# Mutating a nanobody against a DUF5666 domain-containing protein

The target was a DUF5666 domain-containing protein from Planctomycetota.

Target sequence: MSDAPIITGPKSVGVLNKEDDGMVTLKVPGTDYQFKLVPKGETTSSNGEMISGIISAQAERVDVITAGGKFVEPVYGRPRRVQGMITGGDVAANVIIVNAGGAVVHAKLMDLQKAGDFMIGQNVSFDVKPGSTFELSK

Starting nanobody, numbered sequentially along the chain: QVQLQESGGGLVQAGGSLRLSCAASGNILSTYAMGWYRQAPGKEREFVAAILTGGAISYADSVKGRFTISRDNAKNTVYLQMNSLKPEDTAVYYCASGLRSYWGQGTQVTVSS

Backbone model:
């Protein structure tokens, strides 16, 4: 049986604050990004310290593009659109890992698309559904 | 276990052509995109071209118009036709399947001026 490695991209990093509504905000130092995310697992405010974790999102149709920057839109709030370079993925989970500059996003694909059809190094652009999560790394 | 075997590299003068082949030992072309990467001495590995299971094709900007990726599903083989070769195309060329870190052994392409 093949144990071919499943490439997972680097984690997202930032300062984490737990909000009154049960969401978390990940502020990315050196940028204006403040991502509002659903906590997955145990989370606490990082009290100004840098932490790392996994941002996961449900992608709508993923388009391969030839050029463009790396970004997440909007800068403030829940992620709605992601653009960046594929750095890894998980075929069994149907996930691609995208370096979007200010964040690394683990994007679950719609059933109509297969992660195995994407290559590391491709540039992609896609919208994401509400409910992107953040899971703190230990 | 899936194996990937590259062939077709060699020494060629600038302006010349080569055709690389990647034979897969497993039946993976229907499940995974196939692609080519290259690595020149002292540089990071870079994407060259990919072909999806449904036939969609993507190229790096540096090779567009000069390189053509294709596949033969009956032979379980992917090809890279490289035309108008330049010295900066000199590299080890690797075949890879989509999103797997499994690579072939590579085939050296050397383009002399």
């Amino acid at each position: 049986m093949s144990d071919a490695p499943i490439i997972t991209g680097p984690k997202s990093v930032g300062v984490l604050n737990k909000e009154d509504d049960g969401m978390v905000t990940l502020k990315v130092p050196g940028t204006d990004y403040q991502f509002k995310l659903v906590p997955k697992g145990e989370t606490t405010s990082s009290n100004g310290e840098m932490i790392s974790g996994i941002i996961s999102a449900q992608a709508e149709r993923v388009d391969v593009i030839t050029a463009g920057g790396k970004f997440v839109e909007p800068v403030y709030g829940r992620p709605r659109r992601v653009q960046g370079m594929i750095t890894g993925g998980d075929v069994a989970a149907n996930v691609i890992i995208v370096n979007a500059g200010g964040a690394v996003v683990h994007a679950k694909l719609m059933d109509l698309q297969k992660a195995g059809d994407f290559m590391i190094g491709q540039n992609v652009s896609f919208d994401v559904k509400p409910g992107s999560t953040f899971e703190l790394s230990k | 276990q899936v194996q990937l075997q590259e062939s077709g590299g060699g020494l060629v003068q600038a302006g010349g052509s080569l055709r690389l082949s990647c034979a897969a030992s497993g039946n993976i072309l229907s499940t995974y995109a196939m692609g080519w990467y290259r690595q020149a001495p002292g540089k990071e590995r870079e994407f060259v071209a990919a072909i999806l299971t449904g036939g969609a094709i993507s190229y790096a900007d540096s090779v567009k118009g000069r390189f053509t990726i294709s596949r033969d599903n009956a032979k379980n083989t992917v090809y890279l036709q490289m035309n108008s070769l330049k010295p900066e195309d000199t590299a080890v060329y690797y075949c890879a399947s989509g999103l797997r870190s499994y690579w072939g052994q590579g085939t050296q392409v050397t383009v002399s001026s």

Every structure and effect described here came from computational prediction, not measurement.

## 1. L99→F

Against the target, the L99→F mutant was predicted to perform worse than the current lead, the starting nanobody. In CDR3, L99 had rested against the target's G89, V91, A115 and F118, and formed a backbone-to-backbone hydrogen bond with F118. With phenylalanine, no reliable binding pose emerged. The rigid ring may have fitted this nonpolar patch less well.

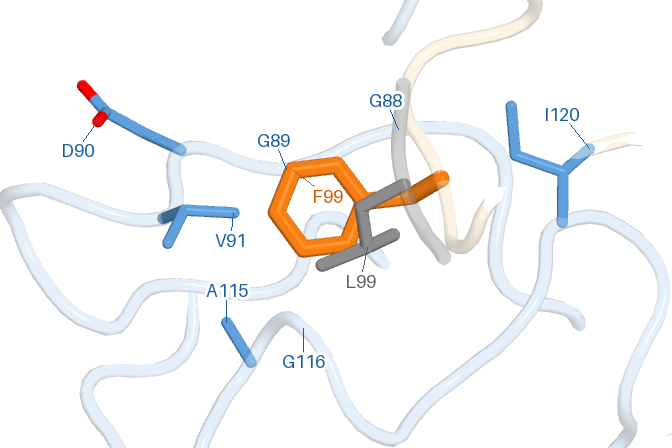
L99→F near target G89, V91 and A115, with the old side chain in gray, the new one in orange and target residues in blue. Here and below, any dashes link polar atoms that lie close in one sampled model; the text follows the consensus of the predictions, so the two can differ.

## 2. L99→N

What L99→N did to predicted binding was weaken it. Again the model could not place the nanobody with confidence. Asparagine is close to leucine in size, but its amide needs hydrogen-bond partners, which the side chains of target V91, A115 and F118 cannot supply.

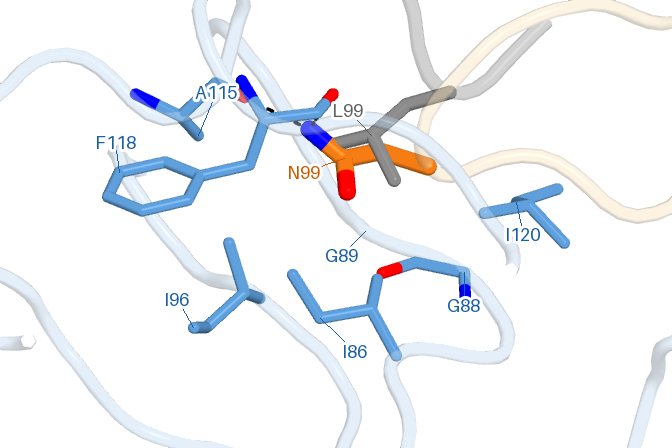
L99→N near target G89, A115 and F118.

## 3. L99→K

With L99→K, the nanobody was expected to bind more weakly than the current lead. No trustworthy pose replaced leucine's contacts. Lysine presumably brought a charge into a site with nothing to balance it, and L99 stayed.

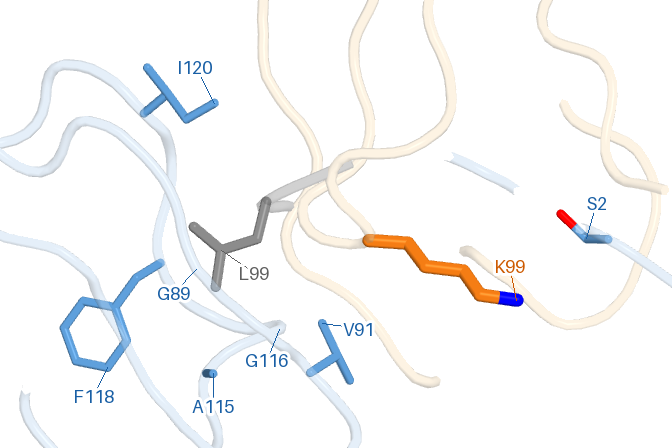
L99→K, overlaid on the earlier design's pose, near target V91, A115 and F118.

## 4. T31→Q + A33→G

The T31→Q + A33→G mutant outperformed the current lead in the prediction. In CDR1, T31 had only grazed target G116, and Q31 made no lasting contact. G33 gave up alanine's packing against target D117 and M119, kept the backbone hydrogen bond with G116, and added one from its backbone to D117.

Elsewhere, the nanobody's F47 settled against target M119 and Q122, and its S58 hydrogen-bonded to Q122. Removing a methyl group may have let the backbone sit closer, but neither mutation was tested alone. Both were carried forward.

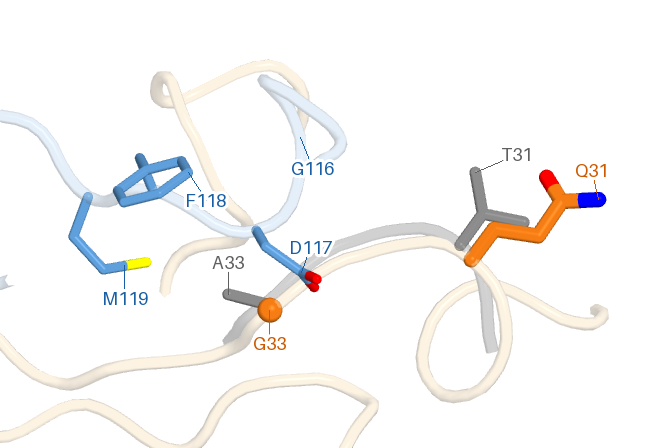
T31→Q + A33→G near target G116, D117 and M119.

## 5. S58→N

S58→N left predicted binding about as it was. In CDR2, S58 had hydrogen-bonded to target Q122, whereas asparagine only brushed Q122 and V64. The nanobody's Y32 also lost its packing against target G116. That these losses cost so little suggested that the serine's hydrogen bond was dispensable. The current lead kept S58.

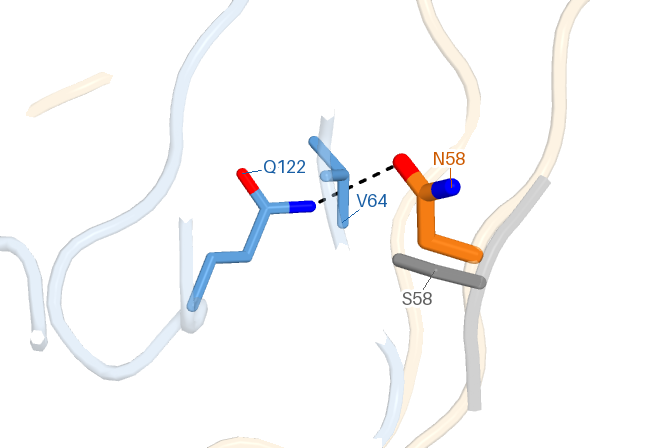
S58→N near target V64 and Q122.

## 6. T53→R

With T53→R, the nanobody was predicted to bind far more strongly than the current lead. In CDR2, T53 had packed against D117, in a target helix, and hydrogen-bonded to it through both backbone and side chain. Arginine kept the packing and the backbone bond, and replaced the side-chain bond with a salt bridge.

The nanobody's A50 and L52 gained contact with target Q122 and F118 respectively, while its F47 left M119. Pairing a positive charge with the aspartate was the likeliest source of the gain. This mutant became the current lead.

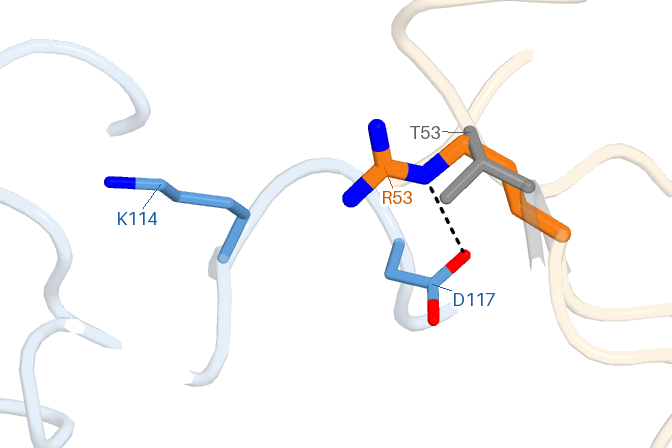
T53→R near target K114 and D117.

## 7. L99→F

Made on this newer background, the L99→F mutant was computed to perform worse than the current lead. This time there was a pose to inspect. The ring kept leucine's contacts with target G89, V91 and A115 and also reached I86, G88, I96, F118 and I120, but the backbone hydrogen bond with F118 disappeared.

The nanobody's S58 gained packing against target Q122, while its R100 came away from I120. Fitting the ring may have displaced the CDR3 backbone, at a cost that extra contacts did not repay. Leucine was retained.

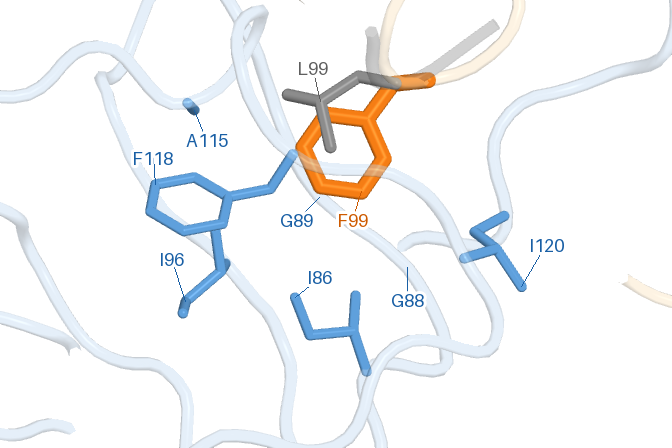
L99→F near target I86, I96, F118 and I120.

## 8. G33→K

G33→K weakened predicted binding severely. The backbone of G33 had hydrogen-bonded to target G116 and D117, and with lysine no dependable pose was found. Alanine had been accommodated here earlier, but so close an approach probably left no room for a long side chain, even one opposite in charge to D117. Glycine stayed.

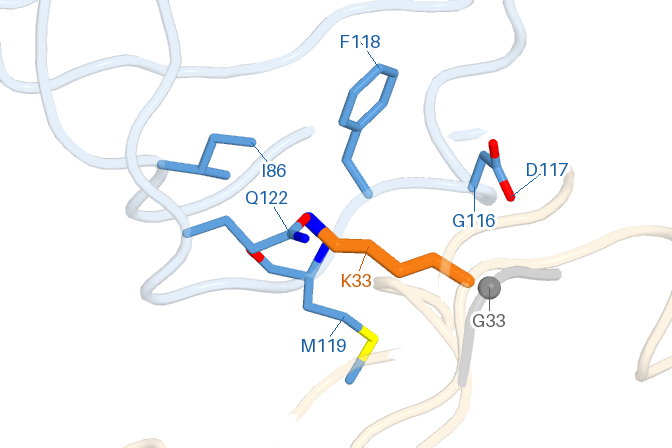
G33→K, overlaid on the earlier design's pose, near target G116, D117 and M119.

## 9. Y32→L

The Y32→L nanobody was expected to bind more weakly than the current lead. Both side chains lay against target G116, so the contacts did not explain the difference. A flat ring may cover the exposed backbone of a glycine better than a branched chain does. Y32 was kept in CDR1.

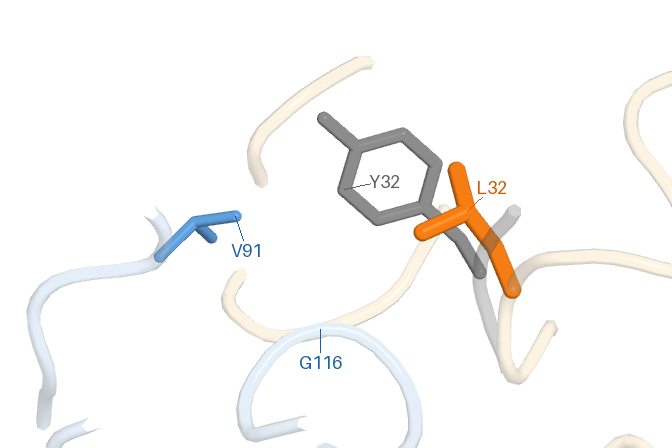
Y32→L near target V91 and G116.

## 10. S97→W

Against the target, the S97→W mutant fared worse than the current lead in the model. Despite its size, tryptophan at this CDR3 position only skimmed target M119, as serine had, and the nanobody's R100 lost contact with target I120. The bulk seemed to disturb the loop without adding useful packing, and the mutation was dropped.

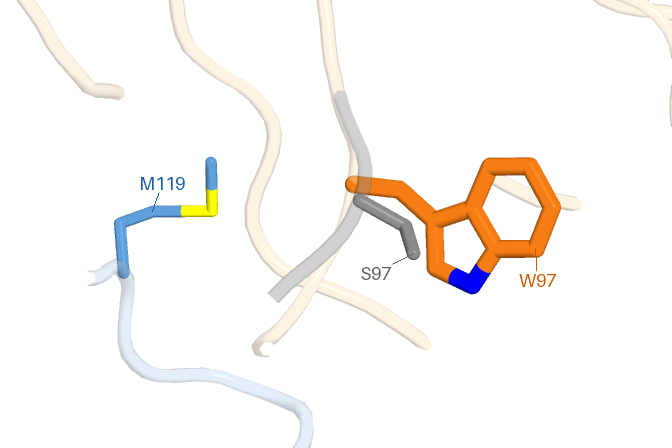
S97→W near target M119.

## 11. R100→N

What R100→N did to modelled binding was strengthen it. Both residues packed against I120, in a target loop, so the contacts offered no clear reason. A short, neutral side chain may simply be easier to hold beside an isoleucine than a long, charged one. N100 joined CDR3 of the current lead.

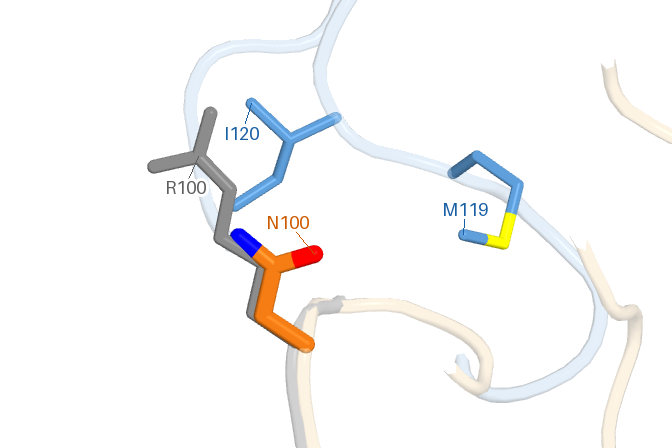
R100→N near target M119 and I120.

## 12. A56→K + L99→I

With A56→K + L99→I, the nanobody was predicted to bind far more weakly than the current lead. In CDR2, A56 had made no steady contact, whereas lysine lay against target V64 and hydrogen-bonded to its backbone. I99 kept leucine's contacts, including the backbone bond, and added packing against target G88 and F118. The nanobody's L52, however, lost target V64 and F118.

Lysine may have displaced L52, or isoleucine's branch near the backbone may have strained CDR3. The two effects could not be separated, and neither mutation was kept.

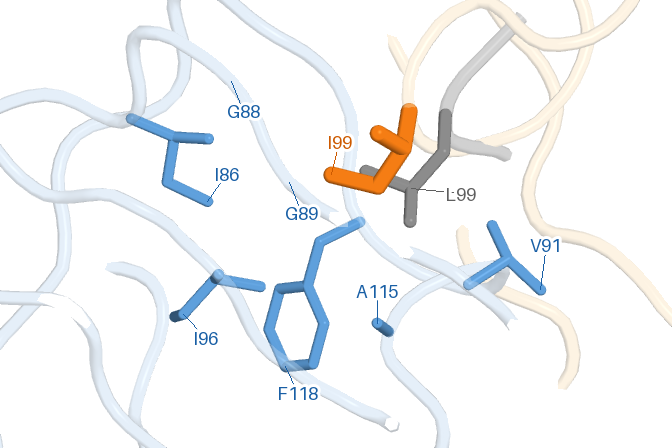
L99→I, from the A56→K + L99→I mutant, near target G88, G89, V91 and F118.

## 13. G35→T + S58→D

The G35→T + S58→D mutant performed far worse than the current lead in the prediction. T35, like the CDR1 glycine it replaced, hardly met target M119. D58 lost serine's hydrogen bond and packing with target Q122, and the whole pose shifted.

In the nanobody's framework, Y37 lost its packing and hydrogen bond with target I120, and F47 left G121, although N100 in CDR3 gained a bond to the I120 backbone. Since S58→N had been tolerated, the lost Q122 bond alone was an unlikely cause. The new charge or the added bulk at position 35 could have been responsible. Both mutations were discarded.

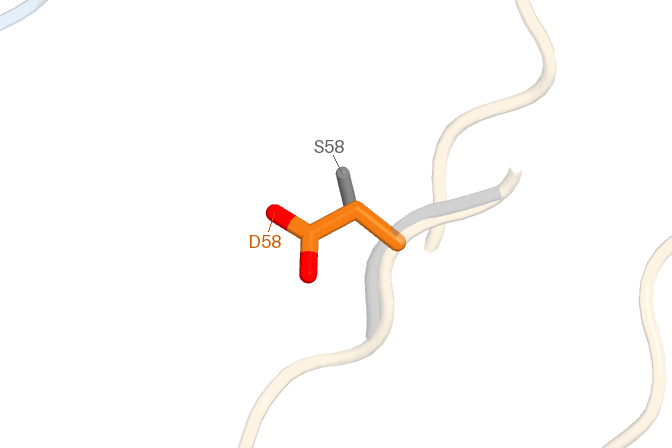
S58→D, from the G35→T + S58→D mutant, with the old binder overlaid on the new pose and no target residue near enough to draw.

## 14. L52→S

L52→S strengthened predicted binding. In CDR2, leucine had packed against target V64, D117 and F118, while serine only lightly touched V64, D117 and Q122. Around it, the nanobody's R53 exchanged its backbone's earlier bond to target D117 for a backbone-to-backbone one, A56 reached target V64, and L99 reached M119. Its G33 lost the bond to D117, and its F47 left Q122.

The smaller side chain apparently let its neighbors settle more favorably. This mutant became the current lead.

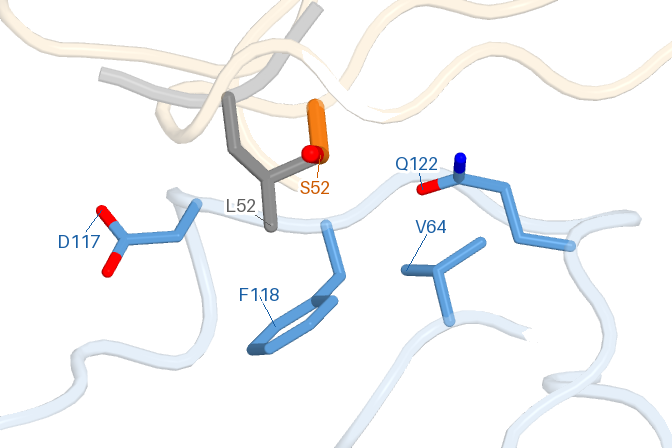
L52→S near target V64, D117, F118 and Q122.

## 15. S52→Y + S58→F

The S52→Y + S58→F nanobody was expected to bind far more weakly than the current lead. Where S52 had made only glancing contact, tyrosine pressed against target D117, F118 and Q122 and hydrogen-bonded to Q122. F58 traded serine's interactions with Q122 for packing against target V64.

The nanobody's G33 regained its bond to target D117, and its F47 moved from G121 to M119 and Q122, but its A50 lost both of those residues. The two rings may have crowded CDR2, though neither could be blamed individually. Both serines stayed.

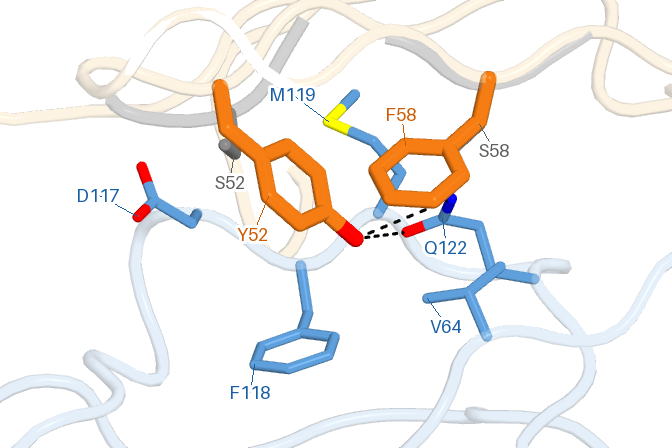
S52→Y + S58→F, with the old binder overlaid on the new pose, near target V64, D117, F118 and Q122.

## 16. A56→S + L99→V

Against the target, the A56→S + L99→V mutant was predicted to perform far worse than the current lead. S56 lost alanine's contact with target V64. V99 kept the backbone bond with target F118 and touched G88, but no longer reached V91 or M119.

The nanobody's Y32 gained target V91 and its F47 gained Q122, while its A50 and S58 lost packing against Q122 and its R53 reverted to the earlier backbone bond with D117. Both mutations gave up nonpolar contacts, which plausibly contributed, though their shares were unknown. Neither was adopted.

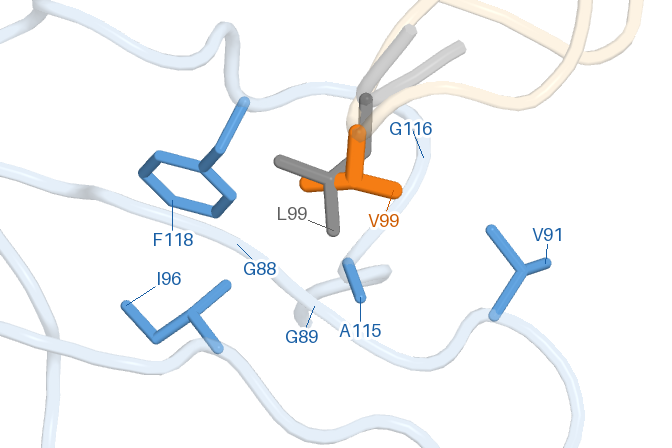
L99→V, from the A56→S + L99→V mutant, near target G88, G89, V91 and F118.

## The best design

The best design was mutant 14, carrying T31→Q + A33→G + L52→S + T53→R + R100→N. It had a confidently modelled interface and was predicted to bind far better than the starting nanobody.

Final sequence: QVQLQESGGGLVQAGGSLRLSCAASGNILSQYGMGWYRQAPGKEREFVAAISRGGAISYADSVKGRFTISRDNAKNTVYLQMNSLKPEDTAVYYCASGLNSYWGQGTQVTVSS

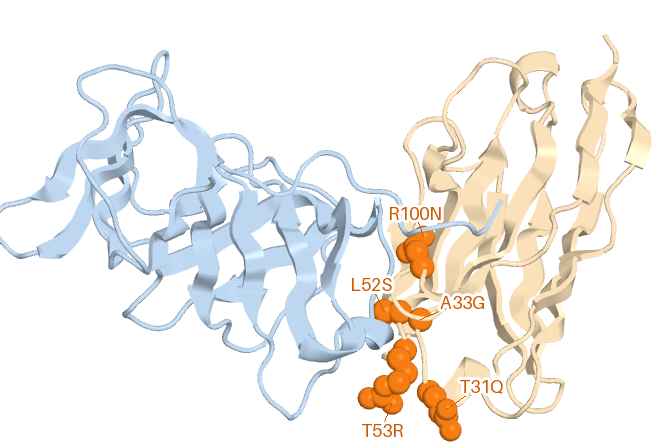
The whole final complex, with the target in pale blue, the nanobody in pale orange and side chains that differ from the start as orange spheres.

## What the target wants from a binder

The predictions favored a binder that followed the target from A115 to Q122, with hydrogen bonds to its backbone. In the final model, the nanobody's G33, R53 and L99 paired backbones with target G116, D117 and F118 respectively, while its Y37 and N100 bonded to the backbone of I120. Its Y37 and A50 packed against target M119, and its F47 against G121.

Among the binder's side chains, the predictions favored arginine at 53 to pair with target D117, and leucine at 99 against the nonpolar patch of target G89, V91 and A115. They preferred tyrosine to leucine at 32 and asparagine to arginine at 100. Small residues suited positions 33, 52 and 97, and either serine or asparagine served at 58.

The predictions disfavored lysine at 33, tryptophan at 97 and every replacement tried for L99, although isoleucine and valine were tested only in pairs. The paired mutations that put bulk or charge at 35, 52, 56 or 58 also fared poorly. More contacts were no guarantee of stronger predicted binding, which seemed to depend more on how well the neighboring residues and backbone could settle against the target.